# Editing an antibody Fv against FlaF

The target is the bacterial flagellar protein FlaF: MGHRAIEAYEAAGKTSGSTRELEAAALFKAARKLEAVRQAWQSPERKEQLRHALRYNQHLWTFFQSELSVPDHEMLTELRVNLLRLSAFVDRRTFEILAASEPDPDHLQILIDINRNVATGLSEKPRTGPR

The starting Fv, with VH and VL each numbered sequentially: VH: QVQLQQSGAELVKPGASVKISCKASGYNVTHTSMNWVKQRPGKGLEWIGQIYFEIGWTNYNGKFKGKATLTADKSSSTAYMQFSSLTSEDSAVYFCARRLLRSTGALDYWGQGTTLTVSS VL: DIQMTQTTSSLSASLGDRVSISCRASQDIDKELNWYQQKPDGTVKLLIHYANRLQSGVPSRFSGSGFGTDYSLTITNLEQEDIATYFCQQSLLVPYTFGAGTKLEIK

Folding the sequences together gives this model.
Amino acid sequence: MGHRAIEAYEAAGKTSGSTRELEAAALFKAARKLEAVRQAWQSPERKEQLRHALRYNQHLWTFFQSELSVPDHEMLTELRVNLLRLSAFVDRRTFEILAASEPDPDHLQILIDINRNVATGLSEKPRTGPR
Amino acid sequence: QVQLQQSGAELVKPGASVKISCKASGYNVTHTSMNWVKQRPGKGLEWIGQIYFEIGWTNYNGKFKGKATLTADKSSSTAYMQFSSLTSEDSAVYFCARRLLRSTGALDYWGQGTTLTVSS
Amino acid sequence: DIQMTQTTSSLSASLGDRVSISCRASQDIDKELNWYQQKPDGTVKLLIHYANRLQSGVPSRFSGSGFGTDYSLTITNLEQEDIATYFCQQSLLVPYTFGAGTKLEIK
Repeated sequence: MGHRAIEAYEAAGKTSGSTRELEAAALFKAARKLEAVRQAWQSPERKEQLRHALRYNQHLWTFFQSELSVPDHEMLTELRVNLLRLSAFVDRRTFEILAASEPDPDHLQILIDINRNVATGLSEKPRTGPR
Repeated sequence: QVQLQQSGAELVKPGASVKISCKASGYNVTHTSMNWVKQRPGKGLEWIGQIYFEIGWTNYNGKFKGKATLTADKSSSTAYMQFSSLTSEDSAVYFCARRLLRSTGALDYWGQGTTLTVSS
Repeated sequence: DIQMTQTTSSLSASLGDRVSISCRASQDIDKELNWYQQKPDGTVKLLIHYANRLQSGVPSRFSGSGFGTDYSLTITNLEQEDIATYFCQQSLLVPYTFGAGTKLEIK
């Protein structure tokens, strides 16, 4: 599952403005997968669907983490550090949920929020005025 | 019972800084975000931003970036909003509000509001 | 930013009436639309989230509907306690944004 997000990203190209849109689409897709699991929490398929959605998201963020670890003159150091902090949290939360015998569906919400907000930021042009 | 208790009214001079608190009780604060909303007469409601207690992650309305700073103390279940360089335009009632669990951004519990008056 | 428009700023109705308050978004918000009641004393209460999901403890005479860009809040059998200002809010994308509000008065 996570491999499909990485493959779609790589197939569409690298590091251009159109690449930003593909990155945003992958993040929105990962958020939708996580939300679908939470909304269907009582499903008999929940455990497998949860594992699938979490691993898809984890693989996507592992890919972003490797890209963010290379100095990028187009990205502010503060933004890169913040995104790396978020990627570390995604890894930690994913492990916590996968290891839990009775996972709490409310723990998914911050993962969903991270993906949606980062994706929204990637879809926007850099601002030229105050924010 | 979920409760959000805000600090009391503030009267300050232009150029000052102020810090407003919001103490949460009755739920696990790490499960959702705390949000801040400004209300001026005739201007309606404006979302200022949100903070997640667990990691201090913030999202701001661009209109308030540089004006407001959101922080949180997980151990005391208290969120804070600090203003700098206050002007009369900052006079308003400020609410903290919890995001409804399992929603994108509906705000199900609101504090009582803190009136901030900036006068010369 | 997503603009939220409530074209009616105030509304007068009689006890027992049915009223509807409209809210329009500047783009499709996929039912991520919430309704709030602010009483004259300033207290704020969530009535409805996700366009039509009634919050616990809210009377069933309140209902919400809509999709895409157009949403409405309906109050049936209007009661004196319904005197308030009603706000819509989109929560699809940050910054979350509110309509300007509709003040309901009982004549």

Nothing here is measured in a lab: every structure and every effect is a computed prediction.

## Round 1

Is the Fv a worse binder after VH isoleucine 55 to leucine?

Result: Yes, it is predicted to bind far worse. Ile55, in CDR-H2, rests against FlaF Phe89, and its backbone hydrogen-bonds to FlaF Arg85. Leucine, equally large but differently branched, yields no reliable complex, suggesting that shape matters. The starting design remains the parent sequence.

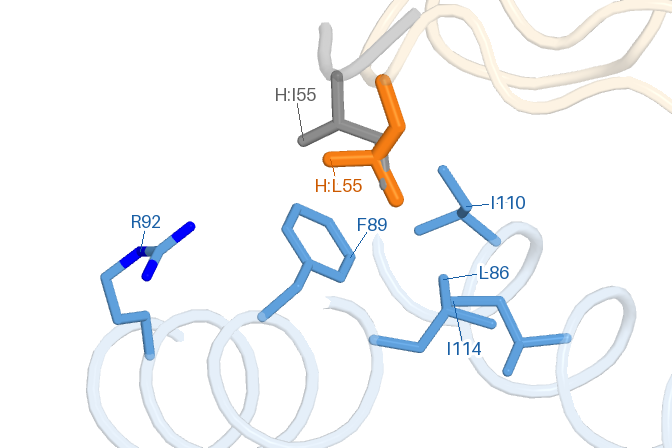
VH isoleucine 55 to leucine, with the old side chain gray, the new one orange, and FlaF residues including Phe89 and Ile110 blue. Throughout, dashed lines are the polar contacts of just the one model drawn; a bond that most other predictions lack is treated as absent in the text.

## Round 2

Does VH isoleucine 55 to valine impair binding?

Result: Yes, predicted binding is severely impaired, and the edit is dropped. The Fv cannot be placed with confidence. Valine keeps isoleucine's branching but lacks one carbon, perhaps needed to reach FlaF Phe89.

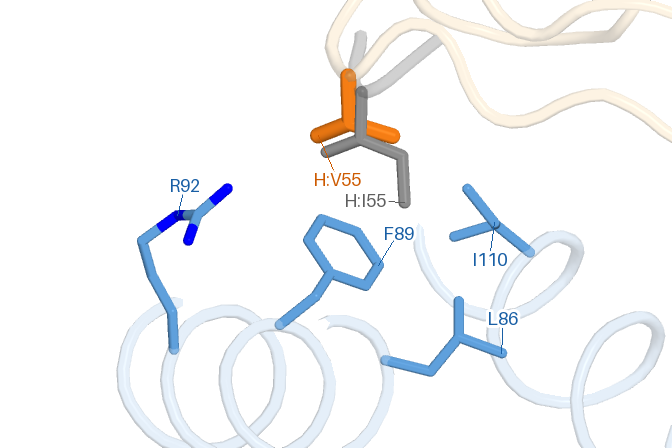
VH isoleucine 55 to valine, overlaid on the parent pose near FlaF Leu86 and Phe89.

## Round 3

Suppose the edit is VH asparagine 59 to glutamine. What happens to binding?

Result: Little change is predicted, so the parent sequence stays. Either amide lies against FlaF Asn117. VH Thr104 gains packing with FlaF Arg116, while VH Ile55 loses its backbone hydrogen bond.

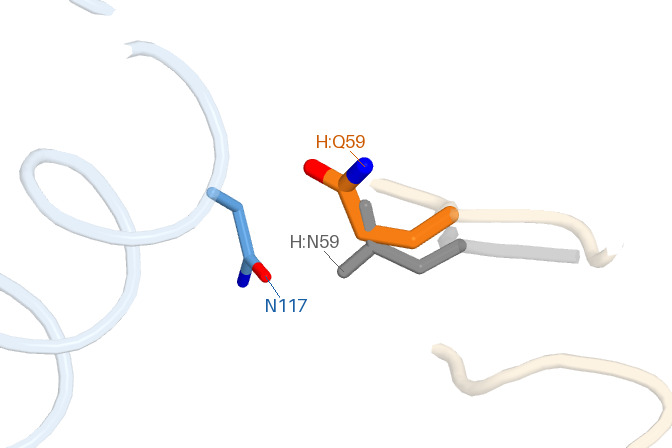
VH asparagine 59 to glutamine beside FlaF Asn117.

## Round 4

True or false: combining VH tyrosine 52 to asparagine, asparagine 59 to isoleucine and serine 103 to leucine with VL leucine 92 to isoleucine outperforms the parent sequence?

Result: False, it is predicted to underperform badly and is discarded. No dependable structure emerges. Losing Tyr52, which contacts FlaF Ile110 and hydrogen-bonds to FlaF Asp113, may contribute, but the edits cannot be separated.

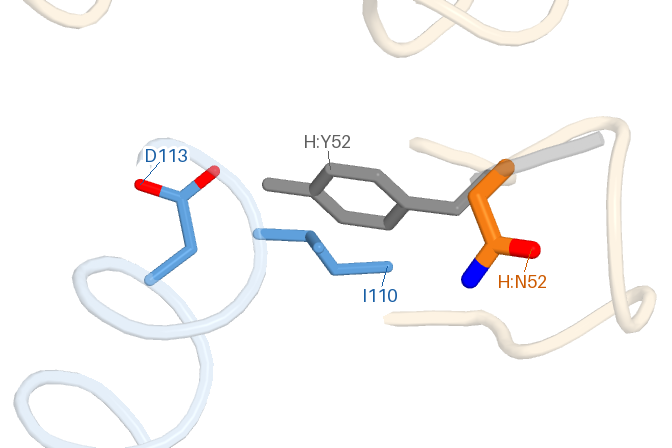
VH tyrosine 52 to asparagine, overlaid on the parent pose near FlaF Ile110 and Asp113.

## Round 5

What is the verdict on VH asparagine 59 to phenylalanine: tighter, looser or the same?

Result: Much looser, by prediction, so Asn59 stays. The binding mode becomes uncertain. Since glutamine is tolerated, the spot beside FlaF Asn117 may suit a polar amide better than a bulky ring.

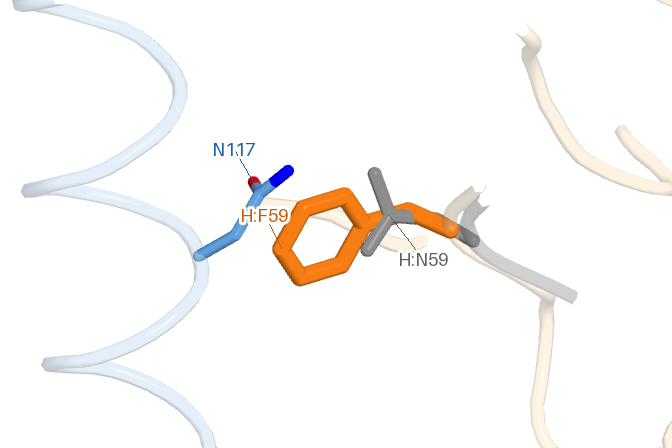
VH asparagine 59 to phenylalanine beside FlaF Asn117.

## Round 6

How does VH threonine 104 to serine fare against the parent sequence?

Result: It fares better in the prediction and is carried forward. In CDR-H3, threonine grazes FlaF Arg116, while serine also brushes FlaF Gln109 and Asp113. VH His31 gains packing and a hydrogen bond with FlaF His107, and VH Trp57 reaches FlaF Ile110, though VH Ile55 loses its backbone bond. Removing a methyl group may let the loops settle differently.

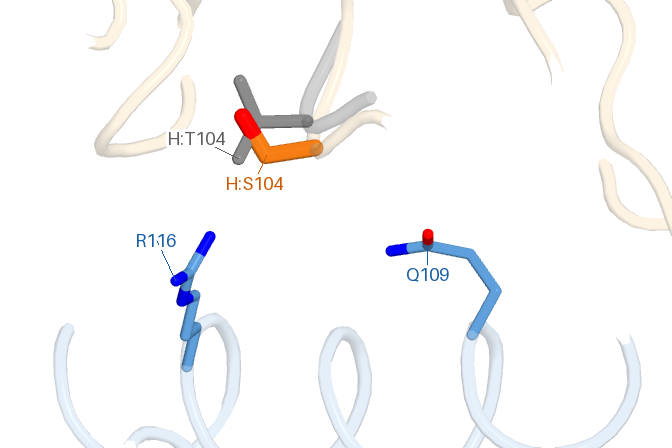
VH threonine 104 to serine near FlaF Gln109 and Arg116.

## Round 7

Is the Fv a worse binder after VH leucine 101 to serine?

Result: Yes, its computed binding is far worse, and the parent sequence stands. Serine keeps leucine's contact with FlaF Asp106 and adds a hydrogen bond to it. However, the new VH His31 and Trp57 contacts disappear, which may outweigh that gain.

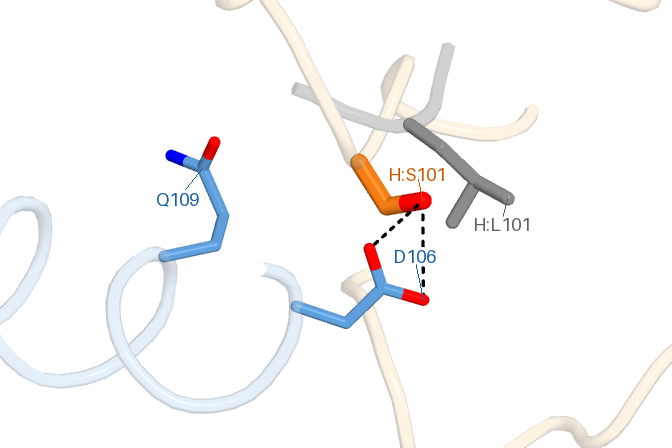
VH leucine 101 to serine near FlaF Asp106 and Gln109.

## Round 8

Does VH isoleucine 55 to leucine impair binding with VH Ser104 in place?

Result: Yes, modelled binding again drops sharply, so Ile55 stays. Isoleucine now fits against both Phe89 and Ile110 of FlaF, whereas leucine gives no trustworthy arrangement.

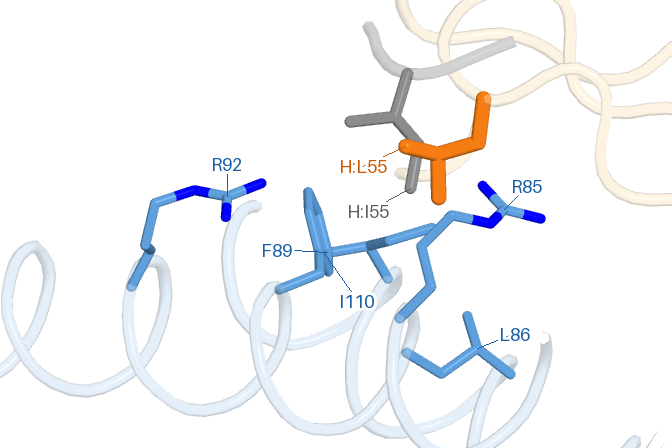
VH isoleucine 55 to leucine near FlaF Arg85, Phe89 and Ile110.

## Round 9

Suppose the edit is VH arginine 102 to glutamate. What happens to binding?

Result: It is expected to weaken, and the edit is left behind. Arginine lies along FlaF Arg38 and forms a salt bridge with FlaF Asp106. Glutamate makes backbone hydrogen bonds to both but brings a negative charge near Asp106, which probably repels it. VH His31 and Ile55 also lose contacts.

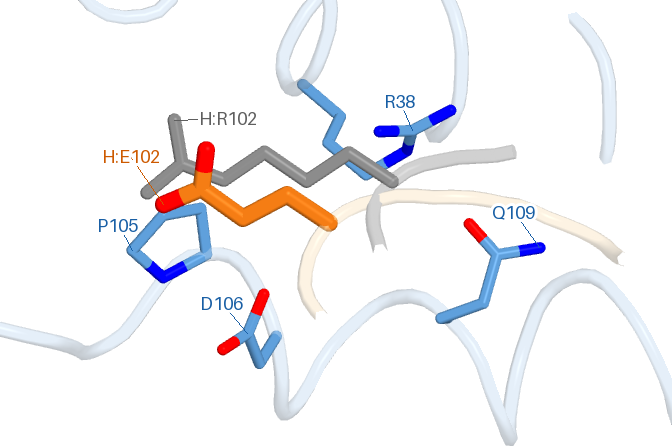
VH arginine 102 to glutamate near FlaF Arg38 and Asp106.

## Round 10

True or false: VH isoleucine 55 to tyrosine outperforms the parent sequence?

Result: False, it is predicted to fall far short and is dropped. No convincing complex forms. With leucine and valine also disfavored, FlaF Phe89 and Ile110 seem to select isoleucine's particular shape.

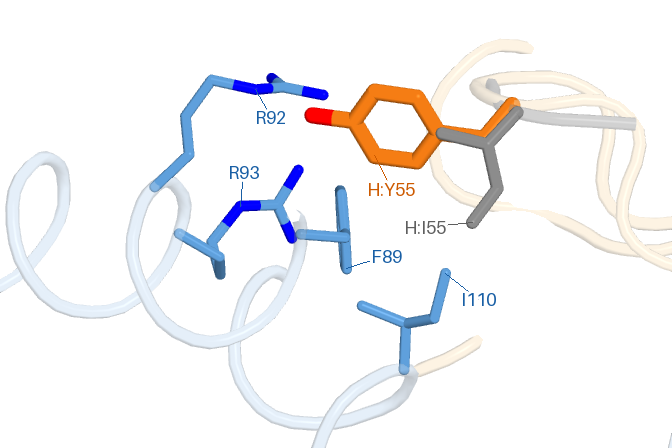
VH isoleucine 55 to tyrosine, overlaid on the parent pose near FlaF Phe89 and Ile110.

## Round 11

What is the verdict on VH tyrosine 52 to threonine: tighter, looser or the same?

Result: Far looser, as modelled, so Tyr52 stays. The variant has no well-defined placement. Threonine retains a hydroxyl but is probably too short to cover FlaF Ile110 and bond to FlaF Asp113.

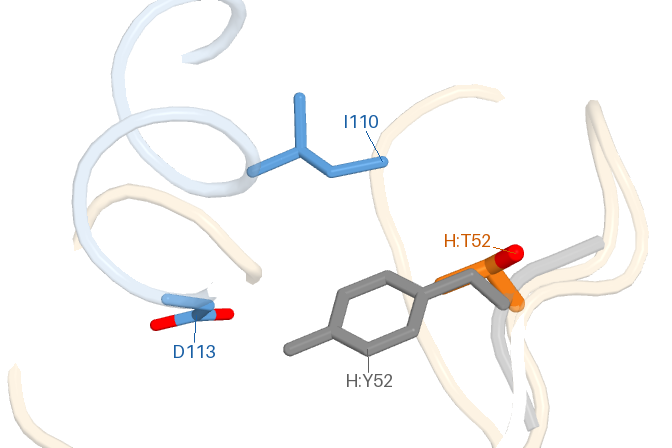
VH tyrosine 52 to threonine, overlaid on the parent pose near FlaF Ile110 and Asp113.

## Round 12

How does the Fv fare with VH arginine 99 to threonine and arginine 102 to isoleucine, plus VL glutamate 32 to arginine and arginine 53 to serine?

Result: It fares far worse in the prediction, and nothing is kept. In the parent sequence, VH Arg99, VH Arg102 and VL Glu32 form salt bridges with FlaF Asp113, Asp106 and Arg116, respectively. Their joint loss may explain why no reliable complex appears.

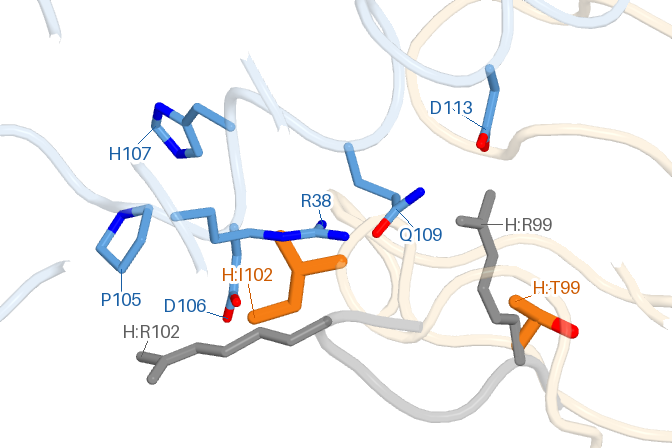
VH arginine 102 to isoleucine and arginine 99 to threonine, overlaid on the parent pose near FlaF Asp106 and Asp113.

## Round 13

Is the Fv a worse binder after VH glutamate 54 to tyrosine, tryptophan 57 to arginine and arginine 102 to aspartate, plus VL tyrosine 50 to glutamine?

Result: Yes, it is predicted to bind far worse and is set aside. Its placement is unresolved. Among the losses are Glu54's salt bridge to FlaF Arg93 and the Trp57 ring, which spans FlaF Leu86, Ile110, Asp113, Ile114 and Asn117. No single edit can be blamed.

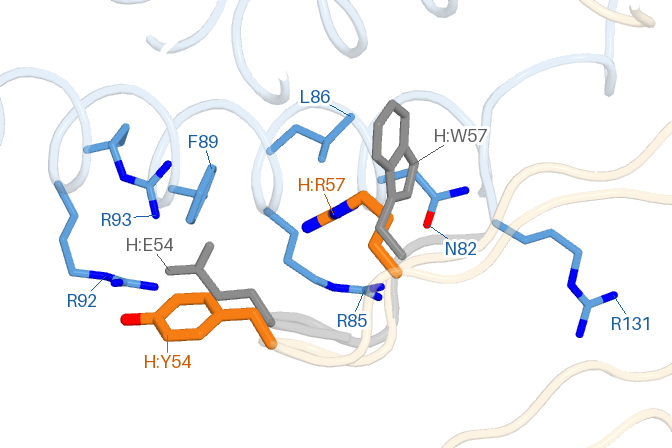
VH tryptophan 57 to arginine and glutamate 54 to tyrosine, overlaid on the parent pose near FlaF Leu86, Phe89 and Arg93.

## Round 14

Does VH arginine 99 to lysine impair binding?

Result: No, predicted binding is about unchanged, and the parent sequence stays. Lysine gives up packing with FlaF Gln109 but preserves the salt bridge to FlaF Asp113, suggesting that charge is what counts here.

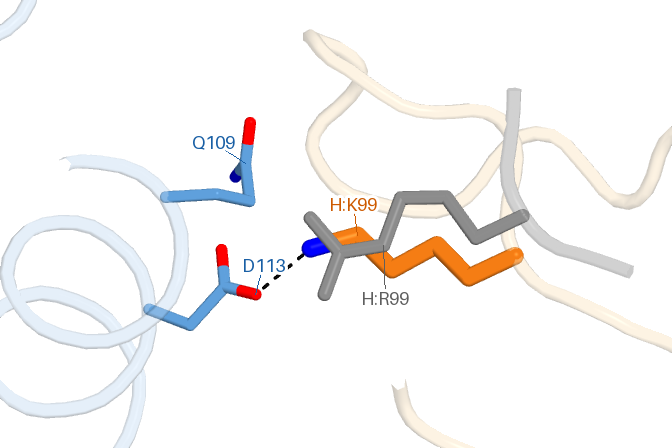
VH arginine 99 to lysine near FlaF Gln109 and Asp113.

## Round 15

Suppose VH histidine 31 to arginine, glutamate 54 to arginine and serine 104 to glycine join VL leucine 92 to phenylalanine. What happens to binding?

Result: It is expected to weaken greatly, so none is kept. VH Arg31 pairs with FlaF Asp104 and Asp106, and VL Phe92 meets FlaF Arg116. But VH Arg54 faces FlaF Arg93 with a like charge, and VH Ile55 and Trp57 lose hydrophobic contacts. These costs plausibly exceed the gains.

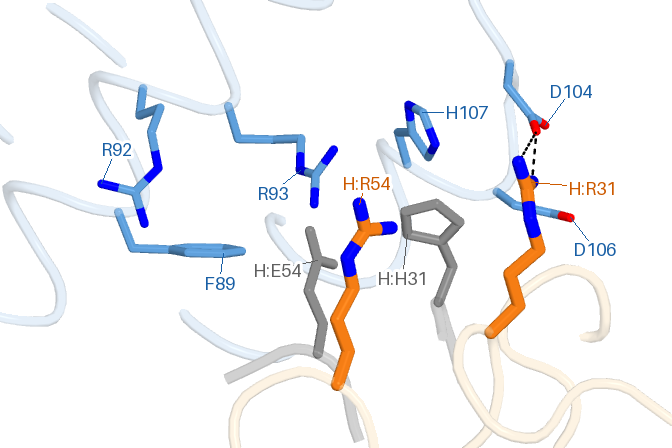
VH histidine 31 to arginine and glutamate 54 to arginine near FlaF Arg93, Asp104 and Asp106.

## Round 16

True or false: VH histidine 31 to tyrosine outperforms the parent sequence?

Result: True, it is predicted to bind better and becomes the parent sequence. This CDR-H1 position loses its hydrogen bond to FlaF His107, but now lies against both His107 and FlaF Arg93. The larger ring's broader packing seems to more than compensate.

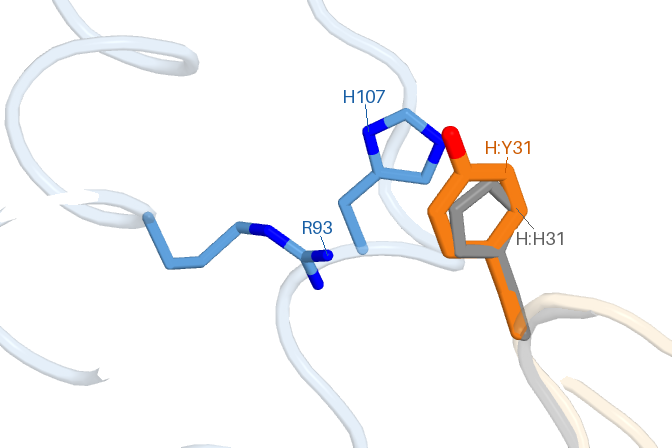
VH histidine 31 to tyrosine near FlaF Arg93 and His107.

## Round 17

What is the verdict on VH leucine 101 to serine, arginine 102 to serine and leucine 107 to phenylalanine, plus VL aspartate 30 to glutamate: tighter, looser or the same?

Result: Tighter, by prediction, and all four are kept. VH Ser101 hydrogen-bonds to FlaF Arg38 and the FlaF Pro105 backbone. At VH 102, a backbone hydrogen bond replaces the salt bridge to FlaF Asp106. VL Glu30, longer than aspartate, gains a salt bridge to FlaF Arg32, while VH 107 still makes no lasting contact. No edit can take sole credit, and Ser101, unfavorable alone in round 7, apparently depends on its surroundings.

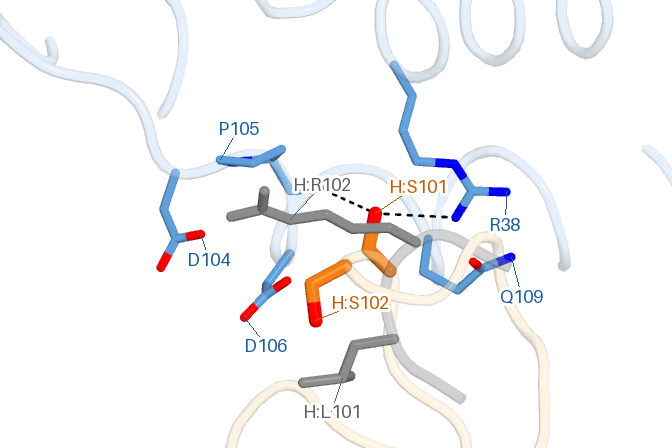
VH arginine 102 to serine and leucine 101 to serine near FlaF Arg38, Pro105 and Asp106.

## What FlaF wants from a binder

The best design combines the edits of rounds 6, 16 and 17 and is predicted to bind far better than the start: VH: QVQLQQSGAELVKPGASVKISCKASGYNVTYTSMNWVKQRPGKGLEWIGQIYFEIGWTNYNGKFKGKATLTADKSSSTAYMQFSSLTSEDSAVYFCARRLSSSSGAFDYWGQGTTLTVSS VL: DIQMTQTTSSLSASLGDRVSISCRASQDIEKELNWYQQKPDGTVKLLIHYANRLQSGVPSRFSGSGFGTDYSLTITNLEQEDIATYFCQQSLLVPYTFGAGTKLEIK

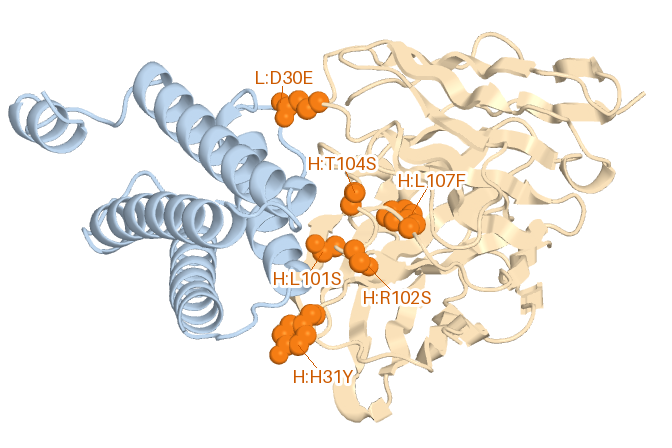
The final complex, with FlaF pale blue, the Fv pale orange and side chains that differ from the start as orange spheres.

The predictions favor a closely fitted CDR-H2 against FlaF's helical surface around Phe89 and Ile110: isoleucine at VH 55, tyrosine at VH 52 and, judging from its contacts, tryptophan at VH 57. Around this core, they favor tyrosine at VH 31, a small serine at VH 104 and an amide at VH 59.

They also favor matched charges, with arginine or lysine at VH 99 for FlaF Asp113. Glutamates appear to suit VH 54 (facing FlaF Arg92 and Arg93), VL 30 (FlaF Arg32) and VL 32 (FlaF Arg116), although none is tested alone. Serines at VH 101 and 102 are supported only as part of a combination.

The predictions argue against reshaping VH Ile55, shrinking VH Tyr52, putting a ring at VH 59, or placing like charges beside FlaF Asp106 or, less certainly, FlaF Arg93.